# Swapping side chains on a nanobody against a bacterial repressor

The target is a putative transcriptional repressor from bacteria, or possibly one domain of it. The binder is a nanobody, a single antibody domain with three binding loops, CDR1 to CDR3. Residues are numbered sequentially along each chain, not by an antibody scheme.

Target sequence: MKYRNIRSIREDNDITQQQMAKLLNVSQNTYSQYETGKIEWTATALIKIADYFDVSVDYLLDRKKNKN

Starting nanobody: EVQLVESGGGLVQPGGSLRLSCAASRFSIEFFYMYWVRQAPGKGLEWVSEIAPFDGSTKYPDSVKGRFTISRDNAKNTLYLQMNSLRPEDTAVYYCAAARPLRRGLVPGGYADYRGQGTLVTVSS

In silico complex, binder last:
């Protein structure tokens, strides 16, 4: 499953996949597999992304239009 | 608890130099926009340096450009400000501050995610 808002918030903040991988303590290849939908996101990874960008997990999963 | 603890302030003569340090705990400074901001007596906050997360790109306002250098040591989780050619108008309390990407540019208005207690720099004869 691909989630448009995760990629968009990363790109809007000029952060590379390699930099996000460093934030999540995974390889860049693993991060790419998350973003392309080849593997499912872990709850821990989603929480870290949500906290870092100050957005809800529901927003990251394309379940809300607003970042709250 | 997250803490930012500044040190290195003091009294220095015009033309002198100081190096400020800011030790961070419970978060990694590499992932944040890090700032030095200052508040002169009776004035508002003024940013004096910014270092970006990850690649560490720096920015300075014209008032300090060429005289101040922000740097960081990610292994020690410590931010630095090297201040050279100090002038009396540089007299202020200096704070380090941290902001997540969506708060970039809001730090002078007091909207940092974290800010320290400050260290006083006095530039006087």
């Amino acid at each position: 499953m691909k989630y448009r808002n995760i990629r968009s918030i990363r790109e809007d903040n000029d952060i590379t996949q390699q930099q996000m991988a460093k934030l999540l303590n995974v390889s860049q290849n693993t991060y790419s597999q998350y973003e392309t939908g080849k593997i499912e996101w872990t709850a821990t990874a989603l929480i870290k992304i949500a906290d870092y960008f100050d957005v809800s997990v529901d927003y990251l999963l394309d379940r809300k239009k607003n970042k709250n | 608890e997250v803490q930012l603890v500044e040190s290195g302030g003091g009294l220095v003569q015009p033309g002198g130099s100081l190096r400020l340090s800011c030790a961070a705990s419970r978060f990694s400074i590499e992932f944040f926009y890090m700032y030095w901001v200052r508040q002169a007596p009776g004035k508002g906050l003024e940013w004096v340096s910014e270092i970006a997360p990850f690649d560490g790109s720096t920015k300075y306002p014209d008032s300090v450009k060429g005289r101040f250098t922000i740097s960081r040591d990610n292994a020690k989780n410590t931010l630095y400000l090297q201040m050279n050619s100090l002038r009396p108008e540089d007299t202020a309390v200096y704070y380090c501050a941290a902001a997540r990407p969506l708060r970039r540019g809001l730090v002078p208005g007091g909207y940092a995610d974290y800010r320290g207690q400050g260290t006083l720099v006095t530039v006087s004869s």

The site is a mostly helical patch where hydrophobic residues lie among polar and charged ones. In the starting model, the binder's Glu30 forms a salt bridge with target Lys22, while its Phe31 rests against target Lys22 and Leu23. Binder Phe54 covers target Ile15 and Gln19. From CDR3, Arg100 reaches target Asp51, Tyr52 and Asp54, and Pro101 meets target Asn13 and Tyr52.

All structures and effects here are computed, not measured, with each outcome reflecting how a prediction model rates the interface. Each step makes its swaps in the best nanobody so far, called the reference.

## Step 1: Phe31 to Lys

What happens when a CDR1 aromatic ring becomes a flexible, positive side chain?

Result: The modelled interaction gets weaker. Phe31 lies against target Lys22 and Leu23, and its backbone hydrogen-bonds to target Tyr52. The variant cannot be placed reliably, but lysine plausibly covers this nonpolar surface less well than a ring does.

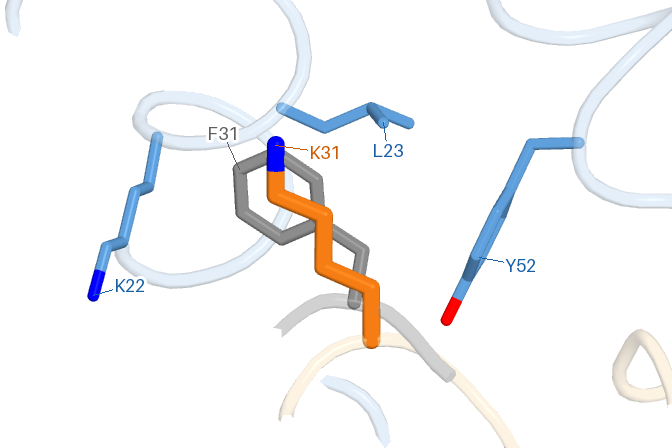
Phe31 to Lys, with the old side chain gray, the new one orange, and target Lys22, Leu23 and Tyr52 blue. These views use one predicted model apiece and draw its polar contacts as dashes; a bond that most other predictions lack is treated as absent in the text.

## Step 2: Gly109 to Asp

Does adding a negative charge in CDR3 make a difference?

Result: The predicted interaction is essentially unchanged, and the swap is not kept. Neither glycine nor aspartate keeps a consistent contact with the target, which probably explains the indifference.

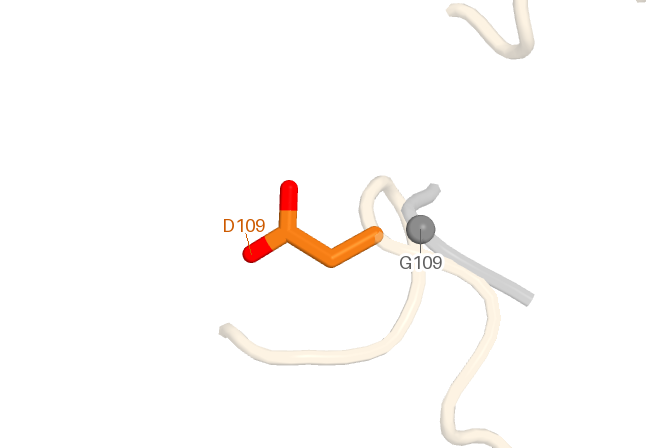
Gly109 to Asp, with no target residue near enough to draw.

## Step 3: Glu30 to Asp

How does a shorter acid fare in CDR1?

Result: The swap is predicted to destabilize the complex. Glu30 leans on target Lys22 and pairs with its positive charge. Aspartate keeps the negative charge but is one carbon shorter, so reach may matter, although the variant's structure is too uncertain to confirm this.

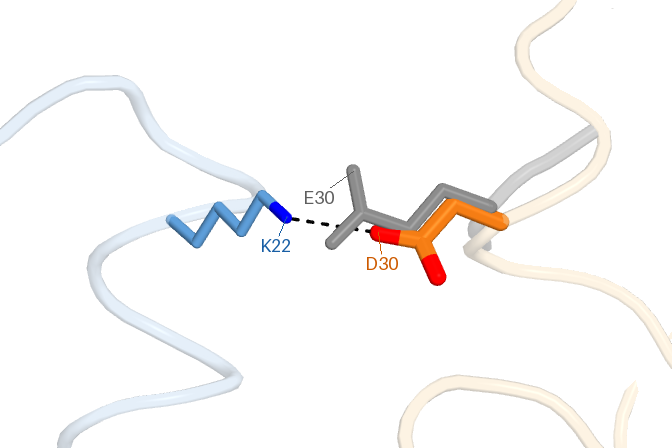
Glu30 to Asp beside target Lys22.

## Step 4: Phe31 to Ile

What does a branched hydrophobic residue do in place of the CDR1 ring?

Result: The change is computed to be unfavorable. No dependable arrangement of the complex emerges. Since isoleucine is also nonpolar, the surface formed by target Lys22 and Leu23 seems to ask for a particular size or shape as well.

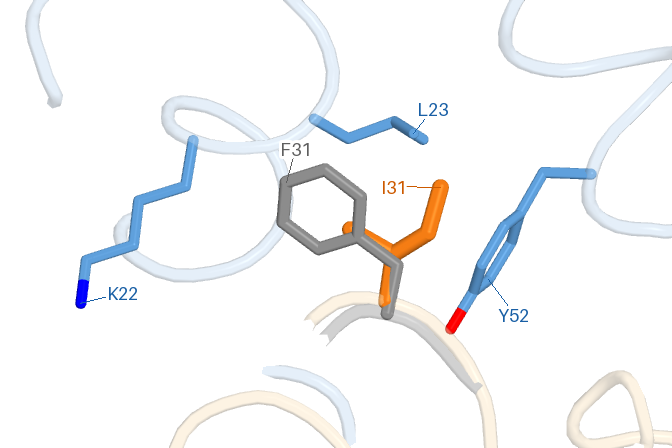
Phe31 to Ile with target Lys22, Leu23 and Tyr52.

## Step 5: Leu102 to Gly and Gly109 to Asp

What if CDR3 loses one side chain and gains another?

Result: The modelled interaction stays about level, so the reference stands. Leu102 only grazes target Asn13 and Phe53, and neither new residue makes a lasting contact. There appears to be little to lose at either position in this design.

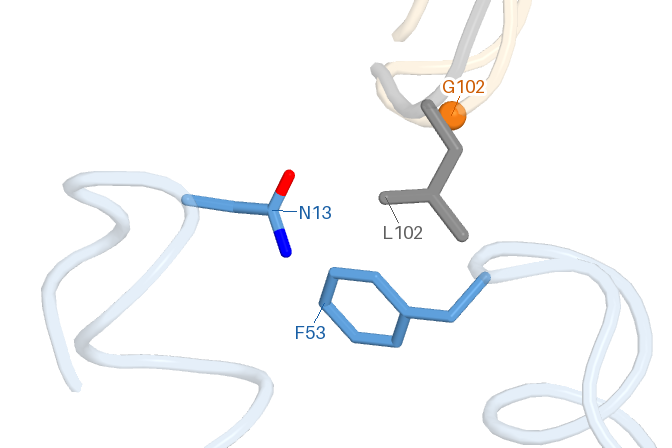
Leu102 to Gly near target Asn13 and Phe53.

## Step 6: Glu30 to Thr and Phe54 to Tyr

How does a small neutral residue in CDR1 combine with an added hydroxyl in CDR2?

Result: The modelled interaction gets much weaker. Threonine cannot form the salt bridge to target Lys22, and tyrosine alters the ring that covers target Ile15 and Gln19. Either could contribute, and the model offers no trustworthy geometry to separate them.

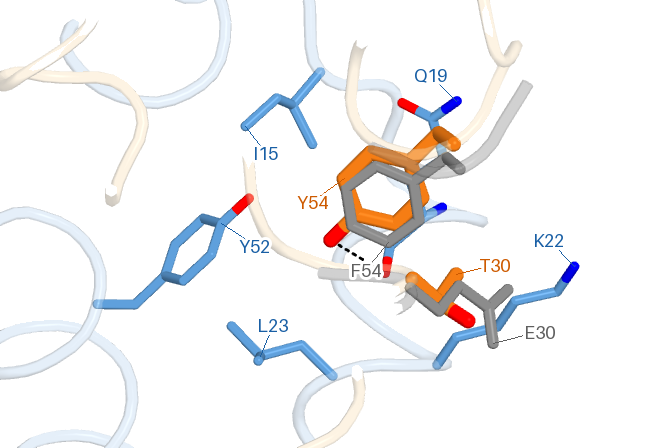
Glu30 to Thr and Phe54 to Tyr with target Ile15, Gln19, Lys22, Leu23 and Tyr52.

## Step 7: Arg100 to Met and Leu102 to Trp

What comes of putting an uncharged chain and a bulky ring into CDR3?

Result: Together they are predicted to destabilize the complex. Arg100 hydrogen-bonds to the backbone of target Asp51, lies along target Tyr52 and forms a salt bridge with target Asp54. Methionine has no side-chain hydrogen-bond donor, and tryptophan may crowd a spot that leucine only brushes. With the new placement unresolved, neither swap can be singled out.

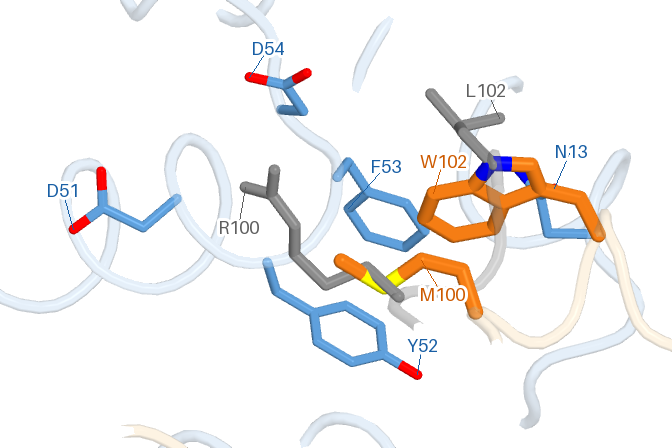
Arg100 to Met and Leu102 to Trp with target Asn13, Asp51, Tyr52, Phe53 and Asp54.

## Step 8: Glu30 to Tyr and Pro101 to Thr

How does the interface respond to a new aromatic in CDR1 and a threonine in CDR3?

Result: This pair is computed to be unfavorable, and its contacts are unclear. It removes both the charge facing target Lys22 and the proline ring set against target Asn13 and Tyr52. Proline restricts the backbone, so its loss may also loosen the loop.

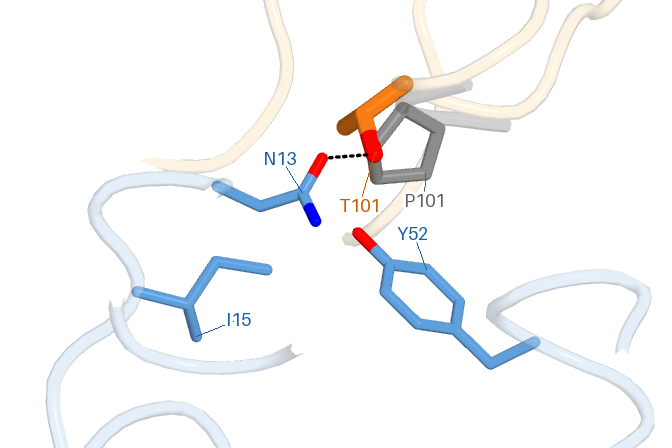
Pro101 to Thr near target Asn13, Ile15 and Tyr52.

## Step 9: Tyr111 to Glu

Does it matter if an aromatic late in CDR3 becomes an acid?

Result: The swap is computed to be roughly neutral and is left behind. Neither residue engages the target steadily, which may be why such a large chemical change passes unnoticed.

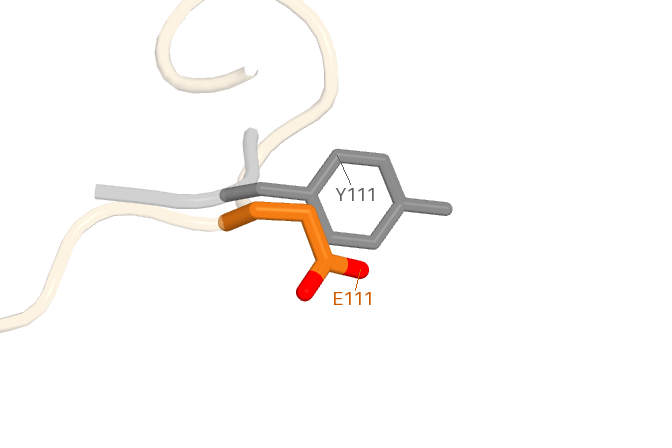
Tyr111 to Glu, with no target residue within drawing range.

## Step 10: Phe31 to Gln

Does a neutral, polar amide suit this CDR1 position?

Result: The predicted interaction weakens. The model does not settle on a position for this variant. Glutamine can make hydrogen bonds, but presumably cannot replace the broad face that phenylalanine presents to target Lys22 and Leu23.

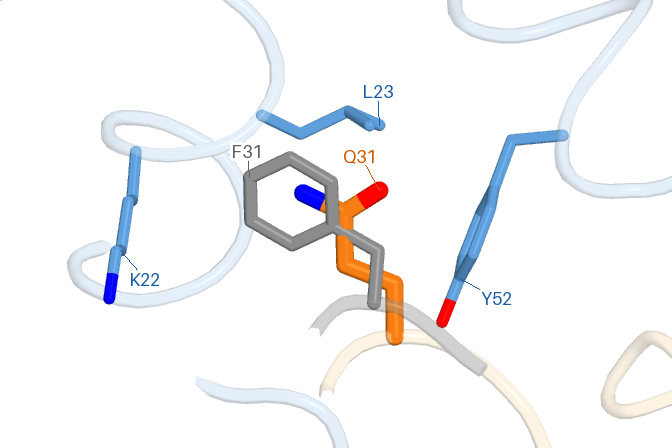
Phe31 to Gln with target Lys22, Leu23 and Tyr52.

## Step 11: Phe31 to Leu and Phe54 to Asn

What happens when rings in CDR1 and CDR2 both become smaller side chains?

Result: The two swaps are predicted to destabilize the complex. The original rings cover target Lys22 and Leu23 on one side and target Ile15 and Gln19 on the other. Reduced nonpolar coverage is a likely cause, though the new contacts and each swap's share remain unknown.

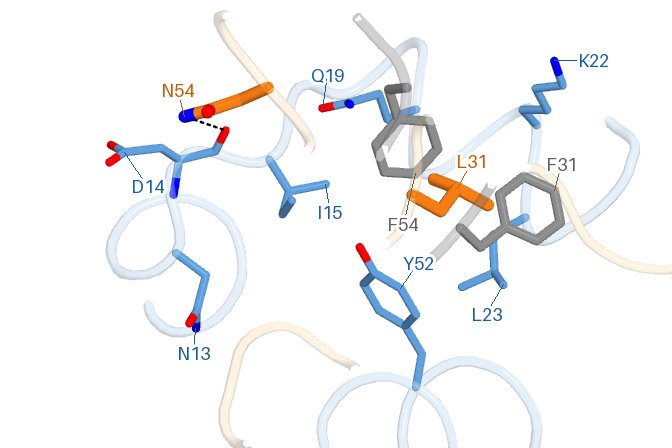
Phe31 to Leu and Phe54 to Asn among target residues including Ile15, Gln19, Lys22 and Leu23.

## Step 12: Glu30 to Gln and Pro101 to Tyr

How does an amide in CDR1 work alongside a large aromatic in CDR3?

Result: The modelled interaction gets weaker. Glutamine has glutamate's length without the charge that pairs with target Lys22, while tyrosine needs more room than proline beside target Asn13 and Tyr52. Both are possible causes, since the variant yields no reliable structure.

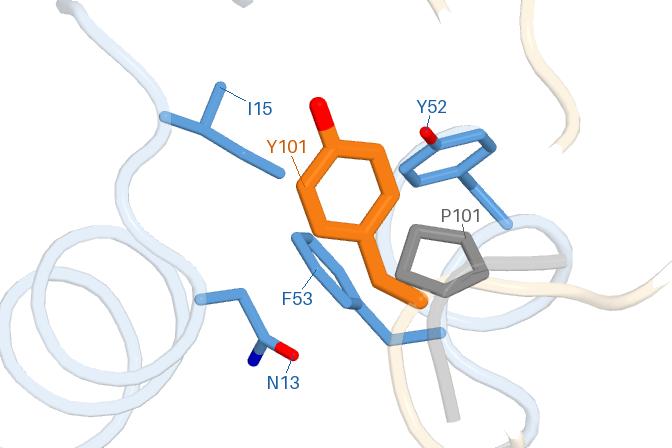
Pro101 to Tyr with target Asn13, Ile15, Tyr52 and Phe53.

## Step 13: Phe54 to Tyr

What does one extra hydroxyl in CDR2 do by itself?

Result: It is computed to be unfavorable, and the starting design remains the reference. The binder's placement becomes uncertain. Where phenylalanine meets target Ile15 and Gln19, a hydroxyl may lack either space or a hydrogen-bond partner.

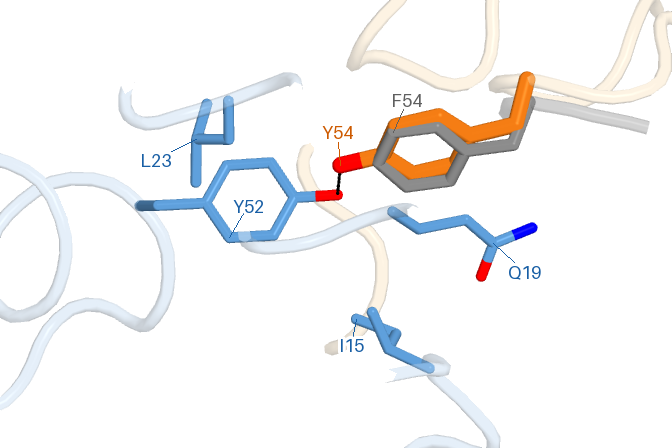
Phe54 to Tyr with target Ile15, Gln19, Leu23 and Tyr52.

## Step 14: Phe32 to Tyr and Pro53 to Arg

What follows from a hydroxyl in CDR1 and a long, positive side chain in CDR2?

Result: The modelled interaction gets stronger, and both swaps enter the reference. Phe32 has no regular contact, whereas Tyr32 lightly touches target Tyr52. Pro53 only skims that same tyrosine, but Arg53 hydrogen-bonds to the backbone of target Asn13.

Elsewhere, binder Pro101 gains contact with target Phe53, and binder Glu30 loses its close packing against target Lys22. The new hydrogen bond is an appealing explanation, because arginine is a long-reaching donor, but the gain belongs to the pair.

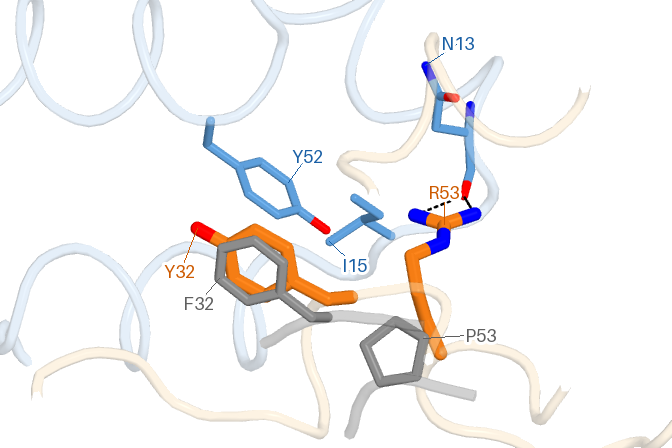
Phe32 to Tyr and Pro53 to Arg with target Asn13, Ile15 and Tyr52.

## Step 15: Phe54 to Tyr

How does this CDR2 swap behave with Arg53 now next door?

Result: It is predicted to destabilize the complex severely and is dropped. Phe54 still sits on target Ile15 and Gln19 in the reference, and the tyrosine version again cannot be positioned with confidence. A loss in both backgrounds suggests that this spot prefers a plain ring.

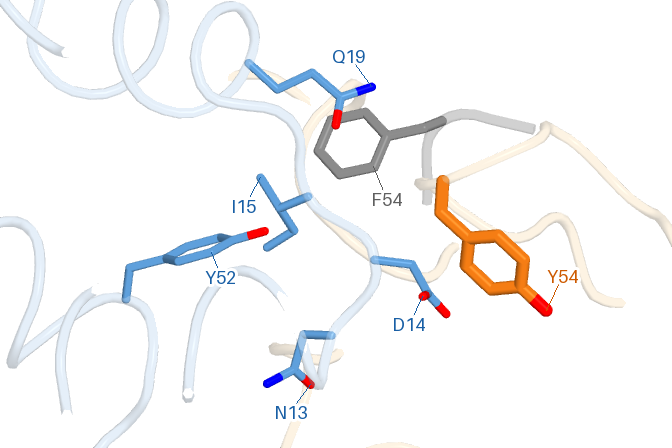
Phe54 to Tyr with target Asn13, Asp14, Ile15, Gln19 and Tyr52.

## Step 16: Phe31 to Val

How does a compact hydrophobic residue fare at this CDR1 position?

Result: The modelled interaction becomes far weaker, so phenylalanine stays. In the reference, Phe31 spans target Gln19, Lys22, Leu23 and Tyr52 and keeps its backbone hydrogen bond. Valine's contacts cannot be read reliably, but it is probably too small to bridge that surface.

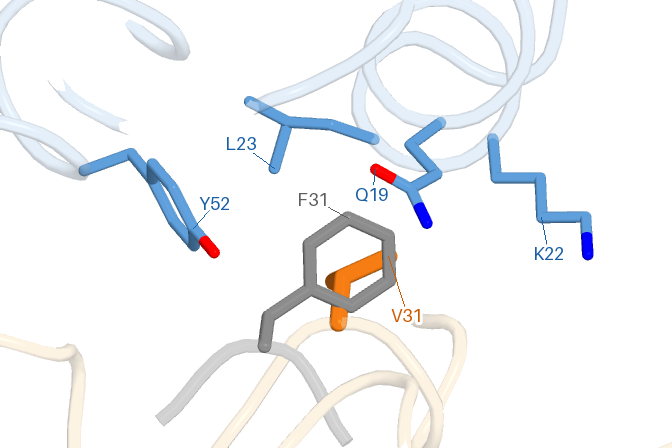
Phe31 to Val with target Gln19, Lys22, Leu23 and Tyr52.

## Step 17: Arg100 to His

What happens when a long, charged CDR3 residue becomes a short polar ring?

Result: The swap is predicted to stabilize the complex greatly and joins the reference. His100 gives up arginine's salt bridge with target Asp54 but still rests against that residue. It keeps the hydrogen bond to the backbone of target Asp51 and adds one to the backbone of target Tyr52.

Other residues gain packing too: binder Tyr32 against target Tyr52, binder Arg53 against target Ile15, and binder Leu102 against target Ile9. A compact hydrogen-bonding ring may let the loops settle closer.

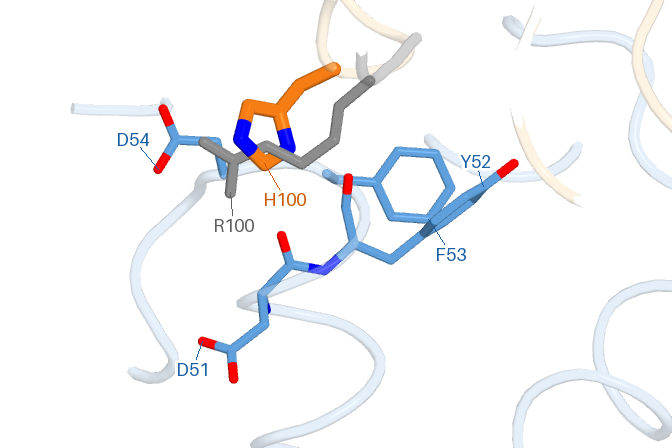
Arg100 to His with target Asp51, Tyr52, Phe53 and Asp54.

## The final design: Phe32 to Tyr, Pro53 to Arg and Arg100 to His

The best design carries these three swaps. Its interface is modelled with confidence, and its predicted interaction is much stronger than the starting nanobody's.

Final nanobody: EVQLVESGGGLVQPGGSLRLSCAASRFSIEFYYMYWVRQAPGKGLEWVSEIARFDGSTKYPDSVKGRFTISRDNAKNTLYLQMNSLRPEDTAVYYCAAAHPLRRGLVPGGYADYRGQGTLVTVSS

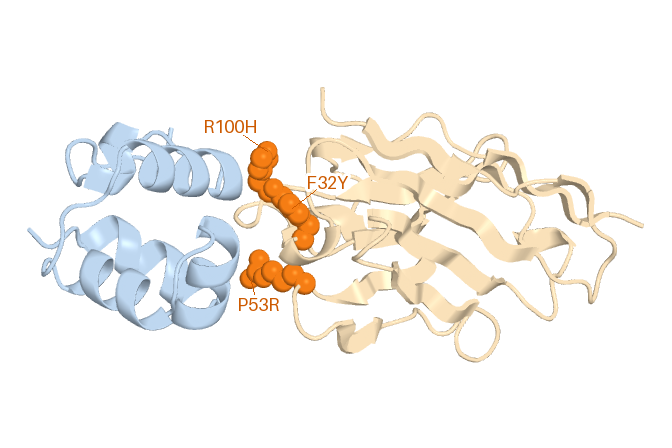
The whole final complex, with the target pale blue, the binder pale orange and the side chains that differ from the start as orange spheres.

## What this target wants from a binder

The predictions favor phenylalanine at binder positions 31 and 54, the first against target Lys22, Leu23 and Tyr52 and the second against target Ile15 and Gln19. They also favor glutamate at position 30, within reach of target Lys22. Binder Pro101, against target Tyr52 and Phe53, looks worth keeping, although it is only ever replaced together with Glu30.

Around that core, the models prefer side chains that hydrogen-bond to the target's backbone: histidine at position 100, and arginine at 53 in company with tyrosine at 32. In the final model, binder Arg103 supplies a salt bridge to target Asp54, and binder Leu102 meets target Ile9 and Lys67, though neither role is tested there. The swaps at binder positions 109 and 111 make little predicted difference.

The computed outcomes argue against shortening the acid at binder position 30, adding a hydroxyl at 54, or trading the ring at 31 for a charged, polar or smaller aliphatic side chain.